Editing a nanobody against a MerR-type DNA-binding domain

The target is the HTH merR-type domain-containing protein from a Lachnospiraceae bacterium, a member of a family of DNA-binding transcription regulators. The binder is a nanobody, which reaches its target mainly through three loops, CDR1, CDR2 and CDR3. The site poses a mixed chemical problem: greasy patches lie beside acidic and basic side chains on the same helical surface, so a binder must bury hydrophobic surface without leaving charges badly matched. Every structure and every effect described here was computed by a structure prediction model, and none has been confirmed by experiment.

Target sequence: MESEYVSIGELVRITNCRYSTLKYYTEEGLLDFEQEEENLTRRFPRERAVGQVNEIQKLKKEGHNIAEIKDILR

Starting nanobody: QVQLVESGGGLVQAGGSLTLSCVASGRTSDVKRMGWFRQAPGKEREFVAAILWFFGNTNYADSVKGRFTISRDDAKNTVYLQMNSLKPEETAVYYCAASRRLSRDLTPGSVDYWGQGTQVTVSS

Computed backbone of the complex, before any changes:
Amino acid sequence: MESEYVSIGELVRITNCRYSTLKYYTEEGLLDFEQEEENLTRRFPRERAVGQVNEIQKLKKEGHNIAEIKDILR
Amino acid sequence: QVQLVESGGGLVQAGGSLTLSCVASGRTSDVKRMGWFRQAPGKEREFVAAILWFFGNTNYADSVKGRFTISRDDAKNTVYLQMNSLKPEETAVYYCAASRRLSRDLTPGSVDYWGQGTQVTVSS
Repeated sequence: MESEYVSIGELVRITNCRYSTLKYYTEEGLLDFEQEEENLTRRFPRERAVGQVNEIQKLKKEGHNIAEIKDILR
Repeated sequence: QVQLVESGGGLVQAGGSLTLSCVASGRTSDVKRMGWFRQAPGKEREFVAAILWFFGNTNYADSVKGRFTISRDDAKNTVYLQMNSLKPEETAVYYCAASRRLSRDLTPGSVDYWGQGTQVTVSS
């Protein structure tokens, strides 16, 4: 039974995207997550986060940097 | 292979409110934007509001800003349009729309899937 939420490690496996890249997207506000306290593991809504990563990666392959991606998503 | 089903239309007095719903089913993983268009008798179908499915960013026609709110419920694959302070000229068939692209403008030509529409009638 698949979880509705995933950890960042699970997200790495699902998206085939490096941990450092996913962490960067999270810090830039491009990935949604839930975290009740600073020390708790971040939980990513599975379908939403996978969709967000896939769209960001597609735009990067089209030659856009993160600032431009944020503009497209505005 | 995406089906869109609207509901929530009906008759309302001017100044009143309605909430429209659109449930998406089928191969919904490809949908990037959802939104609403409307068509009054004898007029072209016009953009009302849109939302980026995964990112949540919203966009509105100038004529509805501040009165209409688009939102989504991921768990139900549903998009809502809350319409407040309705005017008689907003009488129209409202259509749910979905696109597989993140293009900035959701136009009738960029829509991949249409619902069948729900009638909204605003009486004076």

Residues are numbered sequentially along each chain as shown. In the starting model, the binder's CDR2 did much of the work. F55 lay against Q52, E55, I56 and L73 of the target, L52 also touched L73, and N57 hydrogen-bonded to the backbone of L73. In CDR1, K32 formed a salt bridge with the target's E55, and in CDR3, L102 rested on that same E55. In the framework, D74 paired with the target's R48, while R72 sat near R48 with the same charge. Each mutant below was compared with the baseline, meaning the best design so far.

The first edit was F54Y, in CDR2. F54 lay against R48 and G51 of the target, and its backbone hydrogen-bonded to Q52. Against the baseline, the F54Y mutant was predicted to win on affinity, by a plain margin, and it became the new baseline. Y54 kept the G51 contact and the backbone hydrogen bond but lost the one to R48, so the contacts alone don't explain the gain. The added hydroxyl may simply suit these polar surroundings better than a bare ring.

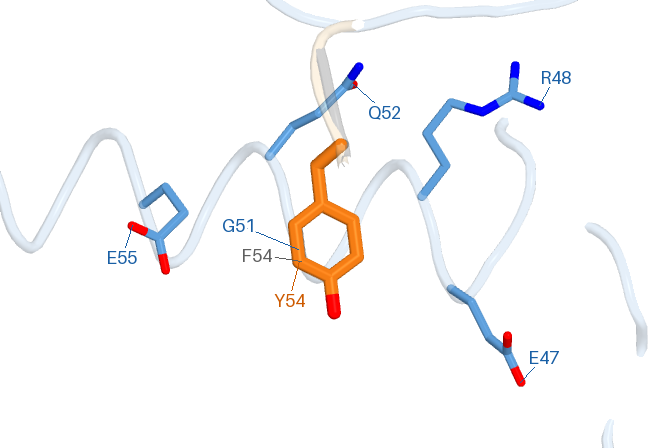
F54Y in close-up, with the old side chain in gray, the new one in orange and target residues E47, R48, G51, Q52 and E55 in blue. These views use one predicted model apiece and draw its polar contacts as dashes; the text counts only contacts that most of the models share.

The next edit was F55I, one position along in CDR2. F55 was the broad hydrophobic contact of the loop, touching Q52, E55, I56 and L73. After F55I, the binder was predicted to show a large loss in affinity relative to the baseline, which stayed as it was. The model gave no reliable placement for I55, so its contacts can't be read. Isoleucine is greasy but has no aromatic ring, and the loss of that flat surface is a likely reason.

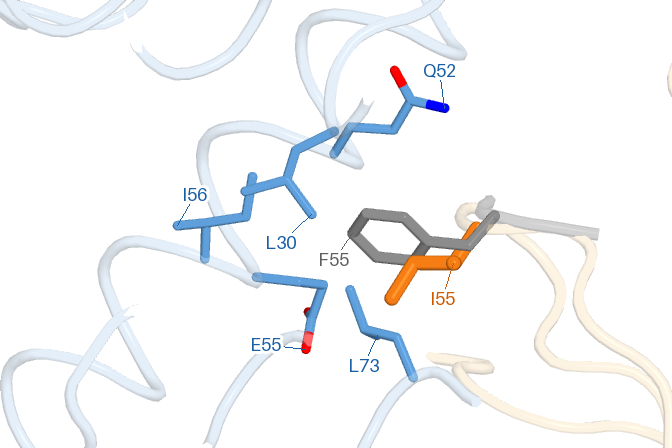
F55I laid onto the earlier design's pose, with target residues L30, Q52, E55, I56 and L73.

Y54S returned to the position edited first. Y54 touched G51, with its backbone hydrogen-bonded to Q52. With the Y54S mutant, binding was expected to decrease greatly relative to the baseline, and the edit was dropped. No trustworthy arrangement emerged for S54. Serine keeps a hydroxyl but loses the ring, which suggests that the hydroxyl alone could not do tyrosine's job here.

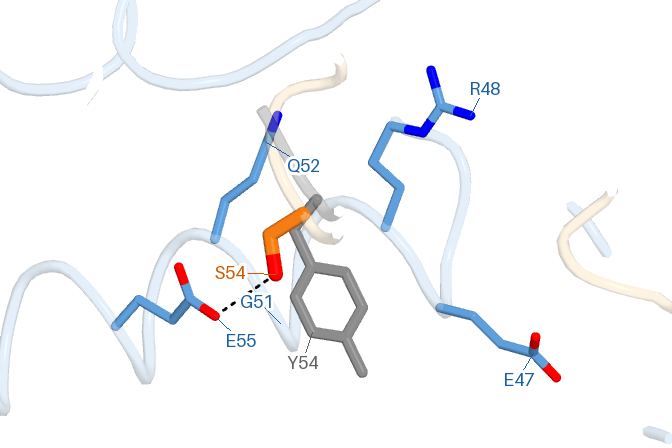
Y54S in close-up, with target residues E47, R48, G51, Q52 and E55.

K32Y moved to CDR1. K32 touched the target's E55 and formed a salt bridge with it. With K32Y made, the binder was predicted to bind the target better, by a plain margin, and the edit was carried forward. Y32 gave up the salt bridge but touched both E55 and K58. Elsewhere, Y54 regained contact with R48, F55 reached L30, and L102 reached K58. A likely reason is that an uncharged aromatic ring can lie beside the basic K58, where lysine would bring a like charge.

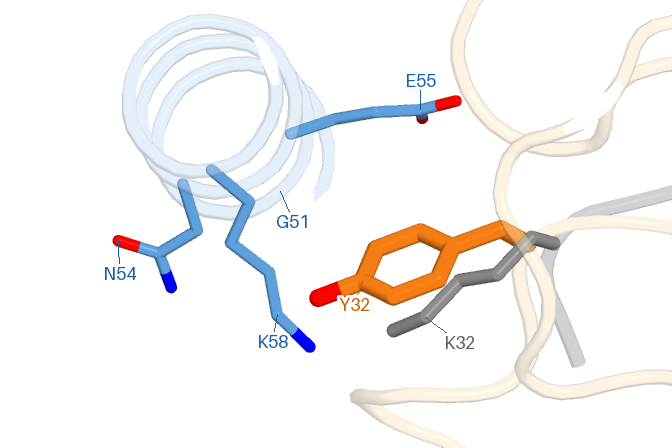
K32Y in close-up, with target residues G51, N54, E55 and K58.

Y32R tested the same CDR1 position again. In the baseline, Y32 touched E55 and K58. Y32R was worth a look because it was predicted to impair binding to the target, and by a large margin, even though it restored a charge pair; the baseline was unchanged. R32 did form a salt bridge with E55, but contact with K58 disappeared, as did those of F55 with L30 and L102 with K58. Placing a second positive charge near K58 probably cost more than the salt bridge returned.

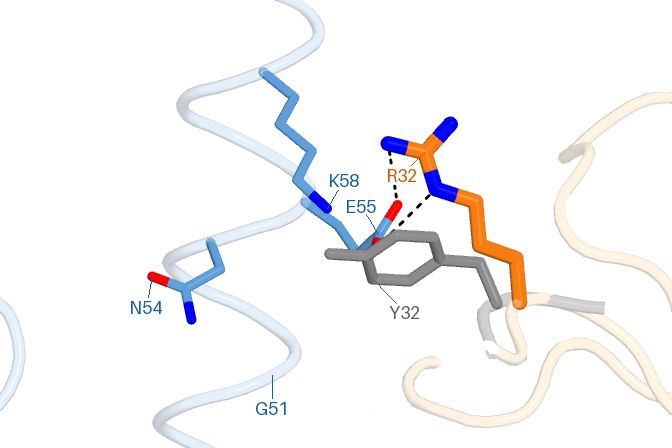
Y32R in close-up, with target residues G51, N54, E55 and K58.

Y54A cut the CDR2 tyrosine back to a methyl group. By now Y54 touched R48, G51 and Q52, and its backbone still hydrogen-bonded to Q52. Against the baseline, the Y54A mutant was predicted to lose on affinity by a wide margin, and it was not kept. The model was too unsure of A54 for its contacts to be listed. Alanine has too little surface to cover what tyrosine covered, which is the likely reason.

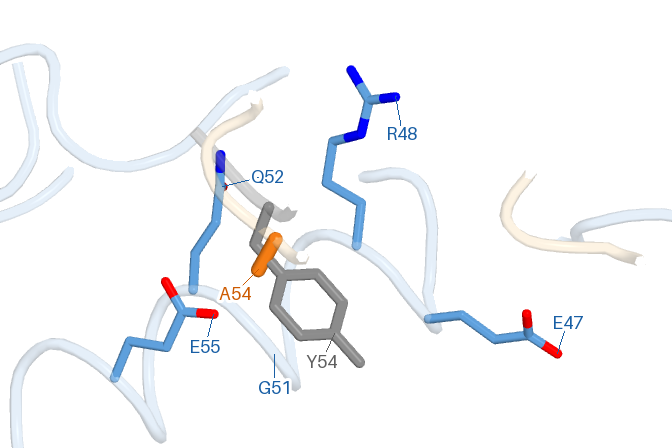
Y54A in close-up, with target residues E47, R48, G51, Q52 and E55.

N57T changed a polar residue near the end of CDR2. In the baseline, N57 rested on the target's R74. After N57T, the binder was predicted to show a loss in affinity relative to the baseline, plain but not among the largest, so N57 stayed. T57 still touched R74 and even gained a hydrogen bond to the backbone of L73, while Y32, in CDR1, lost its contact with K58. The contacts at position 57 don't explain the loss; the change at Y32 may be part of it.

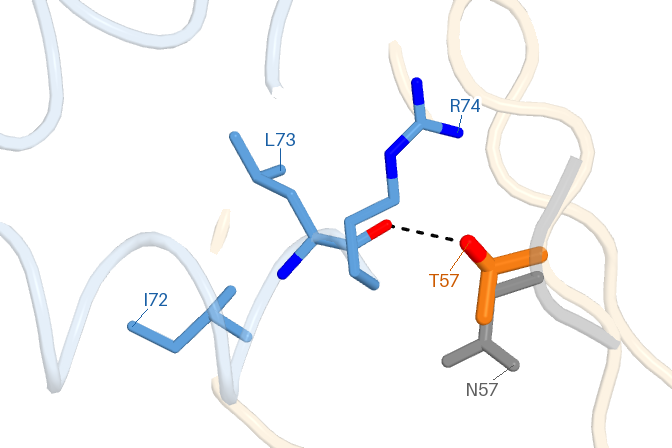
N57T in close-up, with target residues I72, L73 and R74.

L102S was made in CDR3. L102 lay against E55, K58 and L59 of the target. With the L102S mutant, binding was expected to increase relative to the baseline, by a plain margin, and the edit was carried forward. S102 hydrogen-bonded to E55 and kept contact with E55 and L59, though not with K58. The smaller side chain may fit this spot more comfortably than leucine did, despite making fewer hydrophobic contacts.

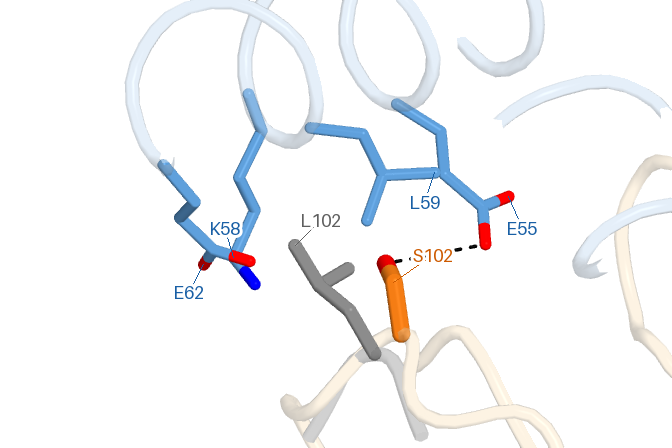
L102S in close-up, with target residues E55, K58, L59 and E62.

Y32F removed only a hydroxyl from the CDR1 tyrosine, which touched E55 and K58. With Y32F made, the binder was predicted to bind the target far worse, and the baseline stood. F32 kept E55 but left K58 for I72 and L73. The binder's R33 lost its salt bridge with E55, F55 lost L30, and S102 lost its packing against E55, while N57 gained a hydrogen bond to the backbone of L73. Phenylalanine is more purely hydrophobic, so it probably favored the greasy residues over the charged pair, disturbing its neighbors.

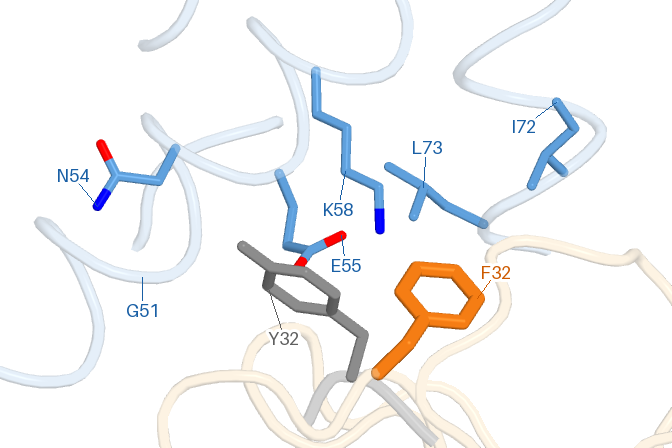
Y32F in close-up, with target residues G51, N54, E55, K58, I72 and L73.

S102V swapped the CDR3 serine for a small hydrophobic residue. S102 hydrogen-bonded to E55 and touched E55 and L59. S102V was worth a look because it was predicted not to move binding to the target, coming out about level with the baseline, which kept its serine. V102 lost the hydrogen bond but touched E55, K58 and L59. F55 also gained a backbone hydrogen bond to R74, and N57 one to the backbone of L73. A compact side chain seems to matter more here than a polar one.

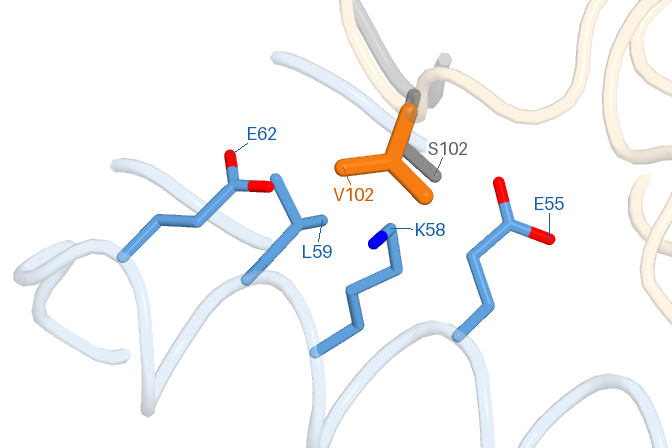
S102V in close-up, with target residues E55, K58, L59 and E62.

S102R put a long, positively charged side chain at the same CDR3 position, replacing the serine that bonded to E55 and touched L59. Against the baseline, the S102R mutant was predicted to lose on affinity by a large margin, and it was set aside. R102 had no dependable position in the model. Arginine might have paired with E55, but its bulk and its charge close to K58 are likely reasons that it did not suit the spot.

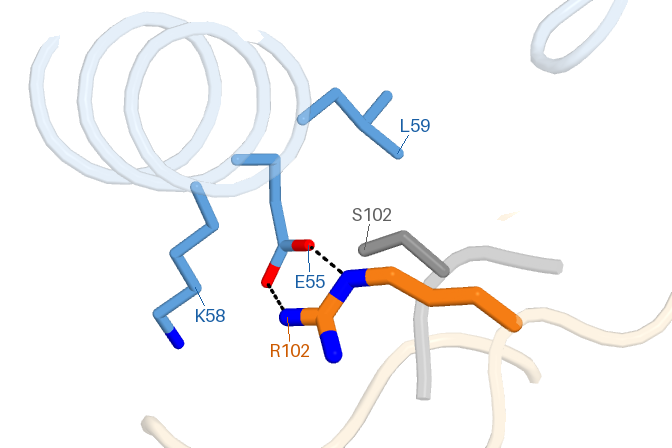
S102R in close-up, with target residues E55, K58 and L59.

Y32Q replaced the CDR1 ring, which touched E55 and K58, with an uncharged polar chain. After Y32Q, the binder was predicted to show a large loss in affinity relative to the baseline, and Y32 was retained. The model could not place Q32 with any certainty. Glutamine avoids a like charge near K58 but offers no aromatic surface, so polarity without a ring was probably not enough.

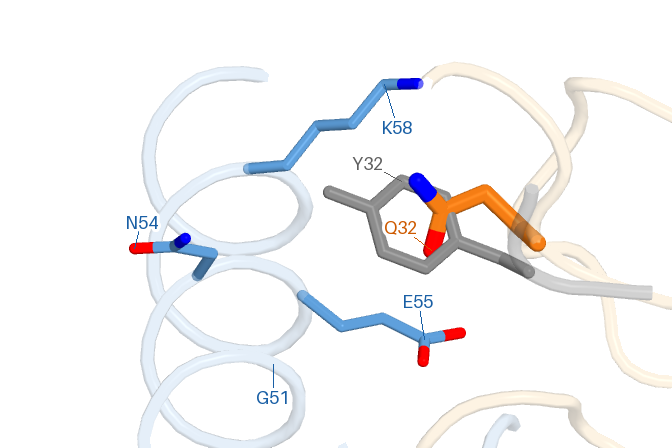
Y32Q in close-up, with target residues G51, N54, E55 and K58.

Y54K put a positive charge in CDR2, where Y54 touched R48, G51 and Q52 and its backbone hydrogen-bonded to Q52. With the Y54K mutant, binding was expected to decrease greatly relative to the baseline, which remained unchanged. The predicted position of K54 was too uncertain to interpret. Lysine removes the ring and brings a like charge toward the target's R48, and either could account for the loss.

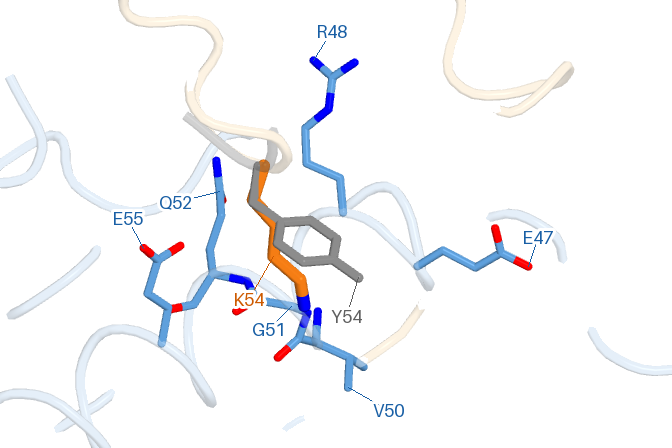
Y54K laid onto the earlier design's pose, with target residues E47, R48, V50, G51, Q52 and E55.

F55Q tested a polar side chain at the center of CDR2. In the baseline, F55 touched L30, Q52, E55, I56 and L73. With F55Q made, the binder was predicted to bind the target worse, a plain loss, and F55 was kept. Q55 hydrogen-bonded to the backbone of L30 and still touched L73, but its other contacts were gone. One new hydrogen bond probably did not repay the lost hydrophobic surface.

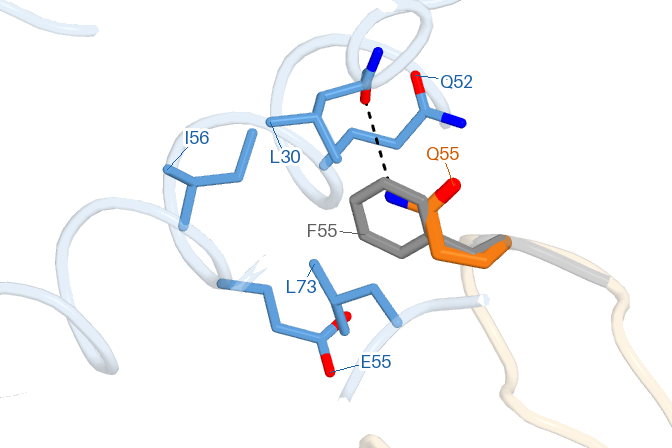
F55Q in close-up, with target residues L30, Q52, E55, I56 and L73.

F55D placed a short acidic side chain at that position, in place of the ring that spanned L30, Q52, E55, I56 and L73. F55D was worth a look because it was predicted to impair binding to the target severely, and the baseline did not change. No clear placement for D55 came out of the model. Aspartate gives up the hydrophobic surface and adds a negative charge near the target's E55, a poor match on both counts.

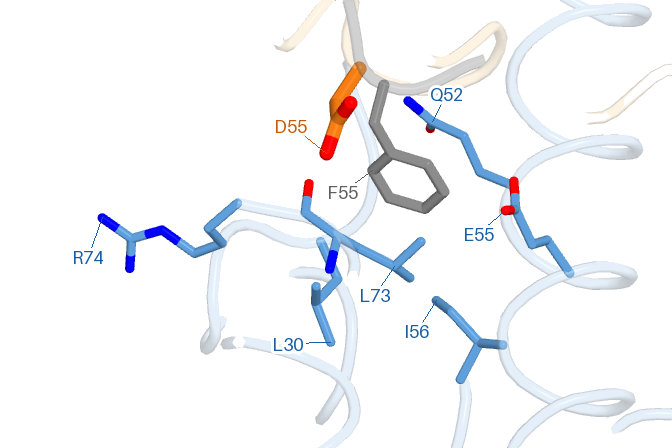
F55D laid onto the earlier design's pose, with target residues L30, Q52, E55, I56, L73 and R74.

Y54L offered a greasy side chain without a ring in CDR2, replacing the tyrosine that touched R48, G51 and Q52. Against the baseline, the Y54L mutant was predicted to lose on affinity by a large margin, and Y54 stayed. L54 could not be positioned reliably either. Because leucine is hydrophobic and fairly large, the result suggests that grease alone cannot stand in for an aromatic ring here.

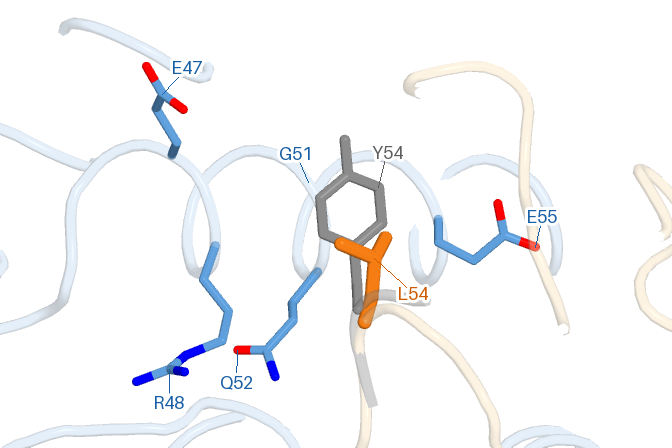
Y54L in close-up, with target residues E47, R48, G51, Q52 and E55.

The overall best was therefore the baseline set by L102S, which carries F54Y, K32Y and L102S together. It was predicted to bind far better than the starting nanobody.

Final nanobody: QVQLVESGGGLVQAGGSLTLSCVASGRTSDVYRMGWFRQAPGKEREFVAAILWYFGNTNYADSVKGRFTISRDDAKNTVYLQMNSLKPEETAVYYCAASRRSSRDLTPGSVDYWGQGTQVTVSS

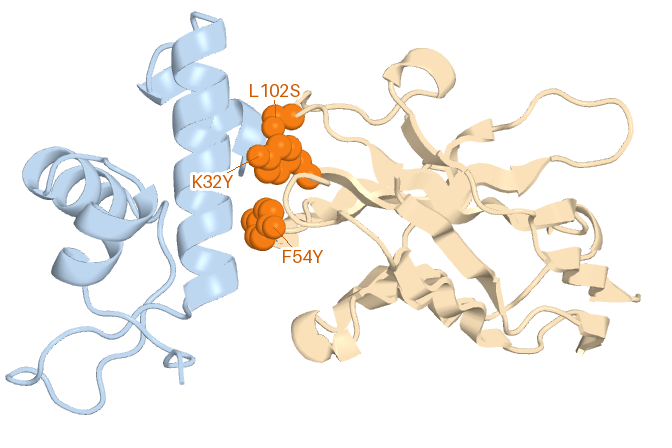
The whole final complex, with the target in pale blue, the binder in pale orange and the side chains that differ from the start as orange spheres.

What the predictions favor at this site is a binder led by aromatic residues, with charges placed sparingly. Position 55 in CDR2 wants phenylalanine, whose ring covers L30, Q52, E55, I56 and L73; isoleucine, glutamine and aspartate all lost ground. Position 54 wants an aromatic side chain, with tyrosine favored over phenylalanine; serine, alanine, lysine and leucine all fell far behind. Position 32 in CDR1 wants tyrosine, beside E55 and K58. Lysine was acceptable but weaker, while arginine, glutamine and even phenylalanine were much worse, so both the ring and its hydroxyl appear to count.

Position 102 in CDR3 favors something small. Serine and valine came out level, leucine was weaker and arginine far worse, so the hydrogen bond to E55 looks helpful at most, not essential. At position 57, asparagine was favored over threonine, the only alternative tried, for reasons the contacts leave unclear.

The final model also shows salt bridges from the binder's R33 to E55, D74 to R48 and R104 to D71. None of these was tested by an edit of its own, so they are sensible to preserve but unproven as contributors. The main things to avoid are trading the CDR2 rings for smaller, charged or merely greasy side chains, adding positive charge near K58 or R48, and assuming that a new salt bridge or hydrogen bond will pay for lost aromatic contact.